# A nanobody against a Flavobacteriaceae thiamine-binding domain protein

The surface this nanobody covers is mostly helical, with a short stretch of loop beside it, and it mixes hydrophobic side chains with acidic and other polar ones. It belongs to a thiamine-binding protein domain-containing protein from a Flavobacteriaceae bacterium.

Target sequence: MKTSIEITLMPLNDDYKSIIKKFIISLRESNFQILENPLSTQIFGELEPTMLMLIEKINNIFSACDGIMVNLKIVKGNRFHYKPDF

Starting nanobody: QVQLQESGGGLEQAGDSLRLSCAASGLTFSKYIMGWFRQAPGKEREFVAYIFPGGRVTYYTNSVKGRFTISRDNAKNTVYLQMNSLKPEDTAVYYCARVPDYPNLFDIGAIDYWGQGTQVTVSS

Modelled complex:
């Protein structure tokens, strides 16, 4: 099942740039199709492989950081090429 | 050159335990998802378990969940499959595999490296 996932990390400590940078680099290495923008990162792929990969990346972050919040938005369908029709 | 070598197979009785090992060489082992597959006589090779690079994320086929445990030792470049409560339907050749990337995790045709296999036979 195709999905589109938006992820945002909100570290609660002063070292948030390093944490975000490491996470983004790890997503680039995952071979999923991604879009990076100033506010978030979007990932496109099959739901189950994408969520398993995200669980691994989130586990790594939680092991390295005492205070962090992760926001996920999960949308049915691959919206990589979405264009407004209005 | 990537090489995967399974060991630890044998003849067991139902209810017994067995531990398989897979030694990997010629790759940066710690970067890859590793997996176990099995092929029973006359059947297609099927997924058994995956373990992710950090060793904390695992995924199992339903028929082995709760009985089999996959683990890895990145220092020894080795992945293990602990098989408890063995059943006759677990009889198969067990293969170690390297998964090339996350998007193709459930596509057996995308597996780029296989071991030679080790036979596990479970009698009633």
């Amino acid at each position: 099942m195709k999905t589109s996932i938006e992820i945002t990390l909100m570290p609660l400590n002063d070292d948030y740039k390093s944490i975000i940078k490491k996470f983004i680099i790890s997503l680039r290495e995952s071979n999923f199709q991604i879009l990076e923008n100033p506010l978030s990162t979007q990932i496109f792929g099959e739901l189950e492989p994408t969520m398993l990969m995200l669980i691994e990346k989130i586990n790594n972050i939680f092991s390295a950081c005492d205070g962090i919040m992760v926001n996920l938005k999960i949308v049915k369908g691959n919206r990589f090429h979405y264009k407004p029709d209005f | 050159q990537v090489q995967l070598q399974e060991s630890g197979g044998g003849l067991e009785q139902a209810g017994d335990s067995l531990r398989l090992s897979c030694a990997a060489s010629g790759l940066t082992f710690s970067k890859y998802i590793m997996g176990w597959f099995r092929q029973a006589p006359g059947k297609e090779r099927e997924f058994v378990a995956y373990i992710f690079p950090g060793g904390r994320v695992t995924y199992y086929t339903n028929s082995v969940k709760g009985r089999f445990t996959i683990s890895r030792d990145n220092a020894k470049n080795t992945v293990y499959l602990q098989m408890n409560s063995l059943k006759p339907e677990d009889t198969a050749v067990y293969y170690c595999a390297r998964v090339p990337d996350y998007p193709n995790l459930f596509d057996i045709g995308a597996i780029d490296y296989w071991g030679q296999g080790t036979q596990v036979t479970v009698s009633s």

All structures and binding outcomes here are computed predictions, not measurements. Residues are numbered sequentially along each chain, without an antibody numbering scheme. Every mutation is in the binder and is made on the template, the best design so far.

## The CDR2 face

What does lysine in place of Phe52 do, where the ring rests on target Leu52 and Glu56?

Prediction: The variant ranks worse. It has no reliable pose, but a plausible cost is putting a charge against the target's hydrophobic leucine.

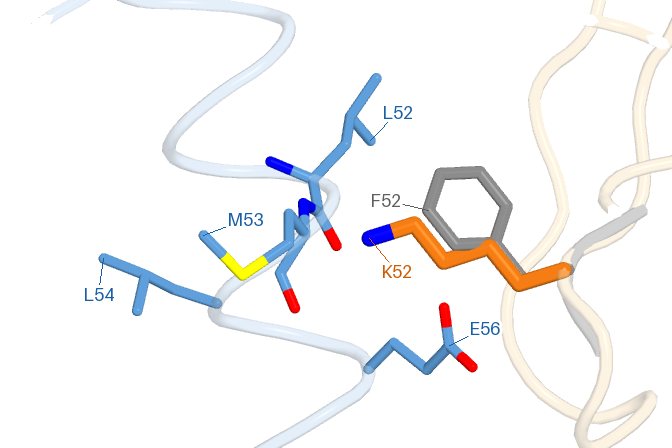
Lysine in place of Phe52, overlaid on the template's pose near target Leu52, Met53 and Glu56, with the old side chain gray, the new one orange and target residues blue. Each close-up shows one of several predicted models, with close polar atoms joined by dashes; the text goes by what most predictions agree on, which may be fewer bonds.

What about leucine in place of Phe52, methionine in place of Val57 and lysine in place of Tyr59 together? Alongside Phe52, Val57 touches target Ile55 and Glu56, while Tyr59 lies on target Leu52 and hydrogen-bonds to Glu48.

Prediction: Predicted binding is weaker. The binder cannot be placed with confidence, and no single mutation can be blamed.

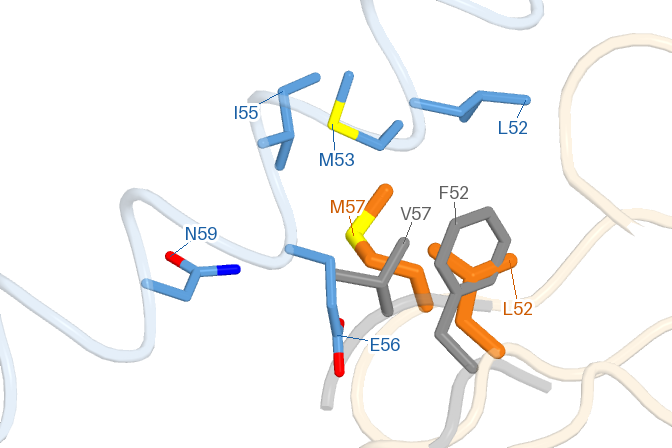
Methionine in place of Val57 and leucine in place of Phe52, near target Leu52, Ile55 and Glu56.

## CDR3 and its neighbors

Binder Pro103 sits against Asn31 and Phe32 in the target's loop. How does histidine fare in its place?

Prediction: It ranks lower, with no dependable pose. The larger, polar ring may fit this spot poorly.

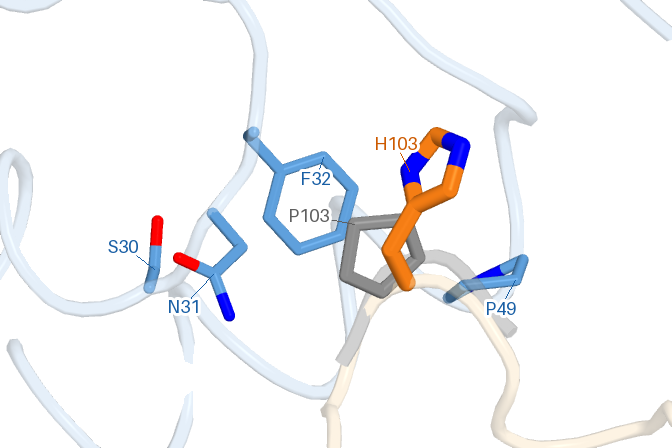
Histidine in place of Pro103, near target Asn31 and Phe32.

And threonine in place of Pro103, facing the same loop?

Prediction: The modelled interface deteriorates, and the binder's position is uncertain. Threonine is small, so bulk alone seems an incomplete explanation.

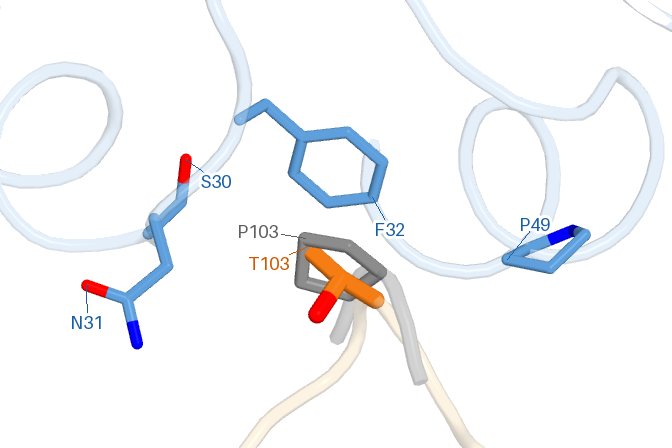
Threonine in place of Pro103, near target Asn31 and Phe32.

What follows from valine in place of Leu105, which only grazes target Pro49 and Leu52?

Prediction: This variant is predicted to bind more weakly. No trustworthy pose emerges, and so light an original contact does not explain the loss.

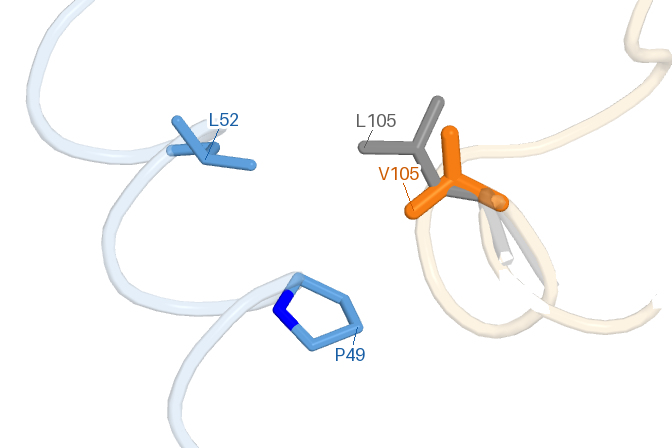
Valine in place of Leu105, beside target Pro49 and Leu52.

How do methionine in place of Arg56, isoleucine in place of Tyr59 and histidine in place of Tyr102 combine? The old residues hydrogen-bond to target Asn60, Glu48 and Glu56, respectively. Tyr59 also touches target Leu52, and Tyr102 nestles among target Ser30, Phe32, Met53 and Glu56.

Prediction: The combination ranks worse. Without a reliable pose, the separate effects cannot be untangled.

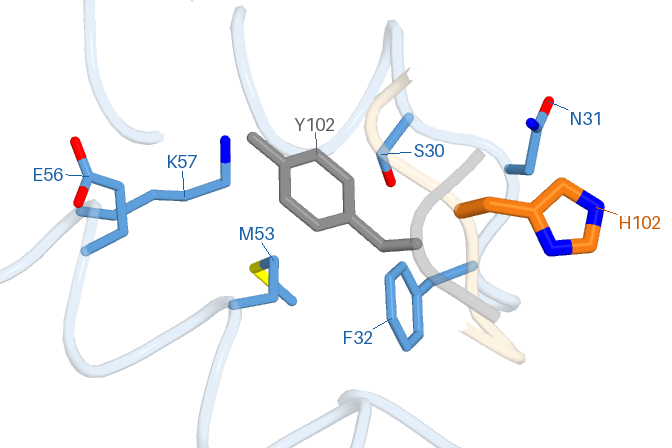
Histidine in place of Tyr102, among target Ser30, Phe32, Met53 and Glu56.

What does isoleucine in place of Pro103 do at the contact with target Asn31 and Phe32?

Prediction: Predicted binding is weaker, and the pose is unresolved. Aromatic, small polar and hydrophobic replacements have all lost ground, suggesting that proline's constrained backbone helps shape CDR3.

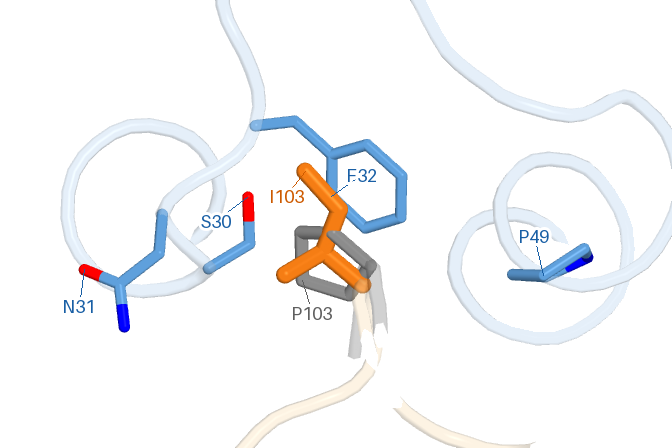
Isoleucine in place of Pro103, near target Asn31 and Phe32.

## The edges of the interface

Binder Gly54, in CDR2, makes only faint contact with target Glu56. What happens with serine in its place?

Prediction: The variant ranks better and becomes the template. Ser54 hydrogen-bonds to target Glu56 through both backbone and side chain. A carboxylate readily accepts hydrogen bonds, which probably accounts for the gain.

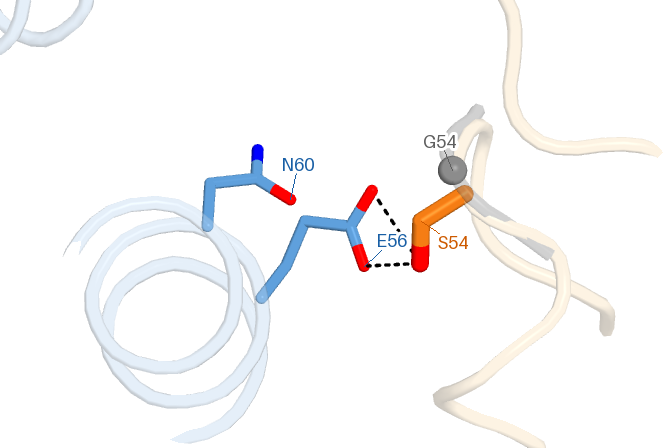
Serine in place of Gly54, near target Glu56 and Asn60.

What about leucine in place of Asp101, a CDR3 residue that touches and hydrogen-bonds to target Asn31?

Prediction: It ranks far lower, with no convincing pose. Leucine's side chain cannot hydrogen-bond, so the target's amide likely loses a useful polar partner.

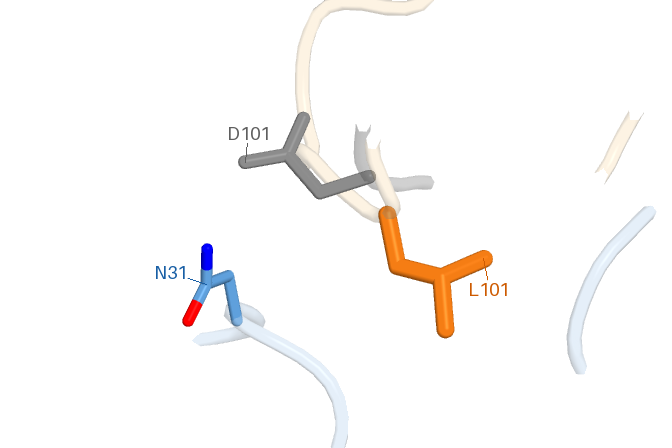
Leucine in place of Asp101, beside target Asn31.

How does leucine in place of Pro53 fare, where the proline just brushes target Glu56?

Prediction: The modelled interface deteriorates. Leu53 makes a backbone hydrogen bond to target Glu56, and binder Leu105 gains contact with target Leu52, but binder Ser54 loses a hydrogen bond to Glu56. Removing proline may rearrange the turn at a net cost.

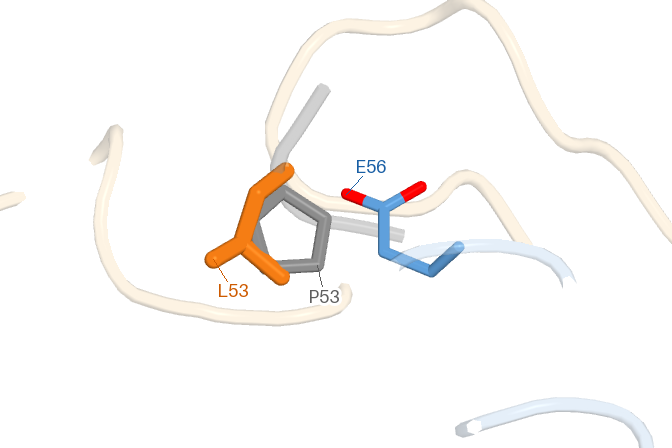
Leucine in place of Pro53, beside target Glu56.

Binder Arg56 hydrogen-bonds to target Asn60. What does tyrosine do in its place?

Prediction: This variant is predicted to bind more tightly, and Tyr56 joins Ser54 in the template. The ring lies against target Ile55 and Asn59. A broad, flat side chain may suit this stretch of helix better than a flexible, charged one.

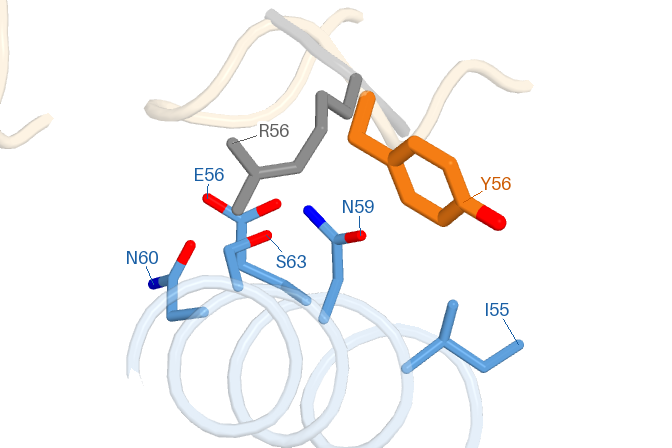
Tyrosine in place of Arg56, near target Ile55, Asn59 and Asn60.

What comes of valine in place of Ile33, leucine in place of Ser54 and alanine in place of Val99? Ser54 hydrogen-bonds to target Glu56, while the other two have no consistent target contact.

Prediction: The modelled interface improves, and all three mutations enter the template. Leu54 keeps the backbone bond to target Glu56 and leans on Asn60, while Val33 and Ala99 still make no steady contact. Binder Gly55 and Tyr56 gain backbone bonds to target Glu56, and binder Phe52 reaches target Met53, although Tyr56 leaves target Ile55. CDR2 may be better seated, but the credit cannot go to any one mutation.

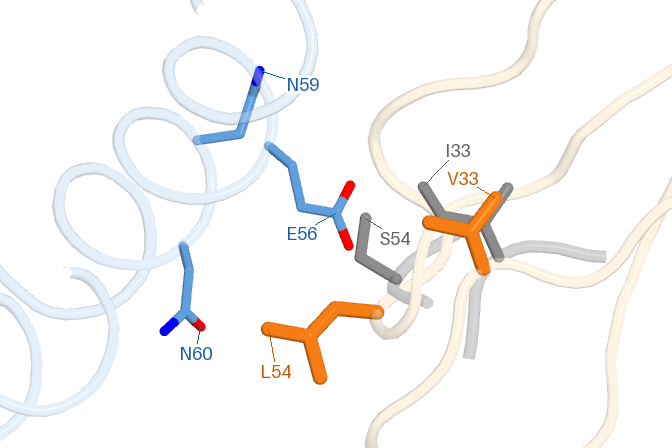
Leucine in place of Ser54 and valine in place of Ile33, with target Glu56, Asn59 and Asn60.

## The aromatic contacts

What happens with asparagine in place of Tyr59, which hydrogen-bonds to target Glu48 and rests against both it and Leu52?

Prediction: Predicted binding is much weaker. Asn59 has no lasting target contact. Binder Leu54 gains contact with target Glu56, but Val57 loses its backbone bond there, and binder Asp101 and Pro103 lose interactions with target Asn31. A short polar side chain probably leaves target Leu52 less covered and unsettles the wider fit.

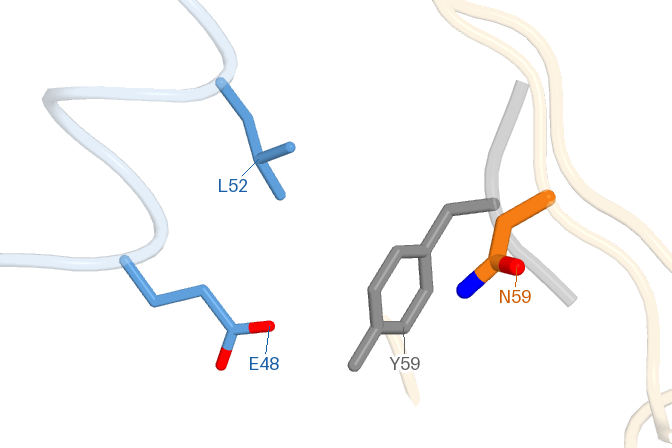
Asparagine in place of Tyr59, near target Glu48 and Leu52.

How do methionine in place of Phe52, aspartate in place of Leu54 and histidine in place of Tyr56 fare together? All three old residues engage target Glu56. Phe52 also touches target Leu52 and Met53, Leu54 touches target Asn60, and Tyr56 meets target Asn59, Asn60 and Ser63.

Prediction: The variant ranks far worse. Met52 touches only target Glu56, and His56 has no steady contact. Asp54 keeps its backbone bond but brings negative charge against that glutamate. Binder Tyr102 gains a hydrogen bond to Glu56, while Gly55 and Val57 lose theirs and Asp101 loses packing against target Asn31. Repulsion and reduced packing could both contribute.

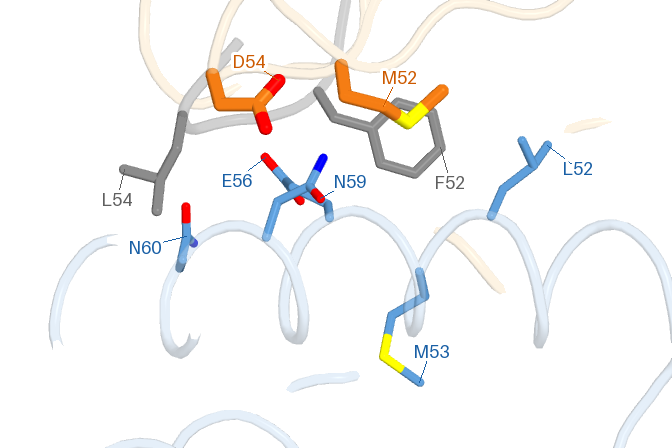
Methionine in place of Phe52 and aspartate in place of Leu54, near target Leu52, Met53, Glu56 and Asn60.

Binder Tyr102 sits among target Ser30, Phe32 and Met53. What does tryptophan do in its place?

Prediction: The modelled interface deteriorates sharply. Trp102 touches the same residues, but binder Phe52 loses target Met53 and binder Leu105 loses target Pro49. The larger ring may push its neighbors out of position.

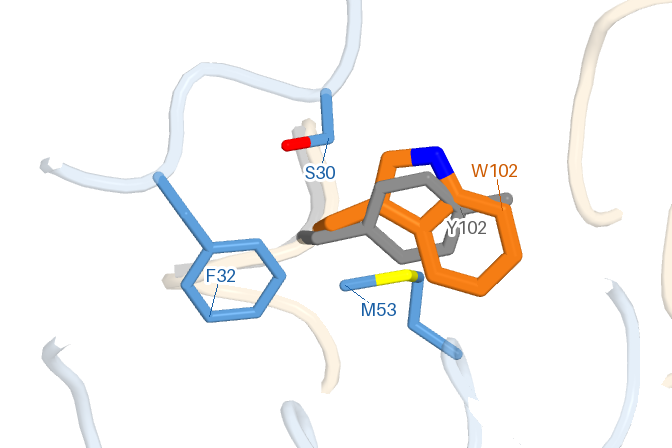
Tryptophan in place of Tyr102, among target Ser30, Phe32 and Met53.

What about isoleucine in place of Tyr59 on its own, at the contact with target Glu48 and Leu52?

Prediction: It ranks about the same, and the template keeps tyrosine. Ile59 touches target Leu52 but not Glu48. Set beside the asparagine result, this suggests that hydrophobic cover matters more here than the hydrogen bond.

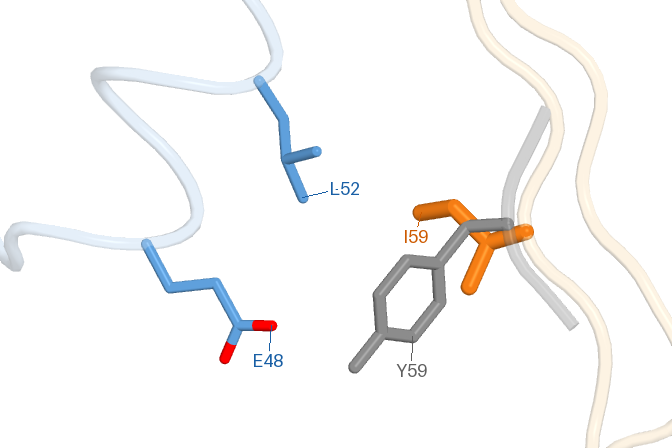
Isoleucine in place of Tyr59, near target Glu48 and Leu52.

## The whole interface

The best design carries valine in place of Ile33, leucine in place of Gly54, tyrosine in place of Arg56 and alanine in place of Val99. It ranks far higher than the start, and its interface is predicted with moderate confidence.

Final sequence: QVQLQESGGGLEQAGDSLRLSCAASGLTFSKYVMGWFRQAPGKEREFVAYIFPLGYVTYYTNSVKGRFTISRDNAKNTVYLQMNSLKPEDTAVYYCARAPDYPNLFDIGAIDYWGQGTQVTVSS

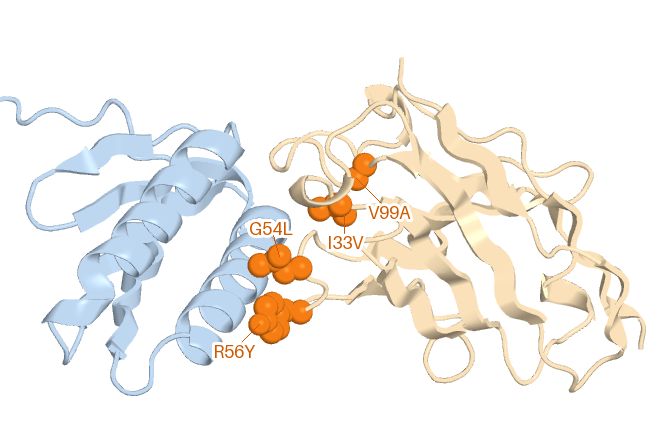
The final complex, with the target pale blue, the binder pale orange and side chains that differ from the start as orange spheres.

The predictions favor a CDR2 turn whose backbone, from binder positions 54 to 57, hydrogen-bonds to target Glu56, with Tyr56 lying along the helix. They also favor hydrophobic cover for target Leu52, supplied by binder Phe52, Val57, Phe106 and either tyrosine or isoleucine at 59. In CDR3, the preferred set is a polar Asp101 for target Asn31, Tyr102 and Pro103 against target Phe32, and Leu105 beside target Pro49.

In the binder, the predictions argue against replacing Pro53 or Pro103, and against lysine at 52, asparagine at 59, leucine at 101, tryptophan at 102 or valine at 105. Negative charge beside target Glu56 also looks unfavorable, though it appears only alongside other mutations.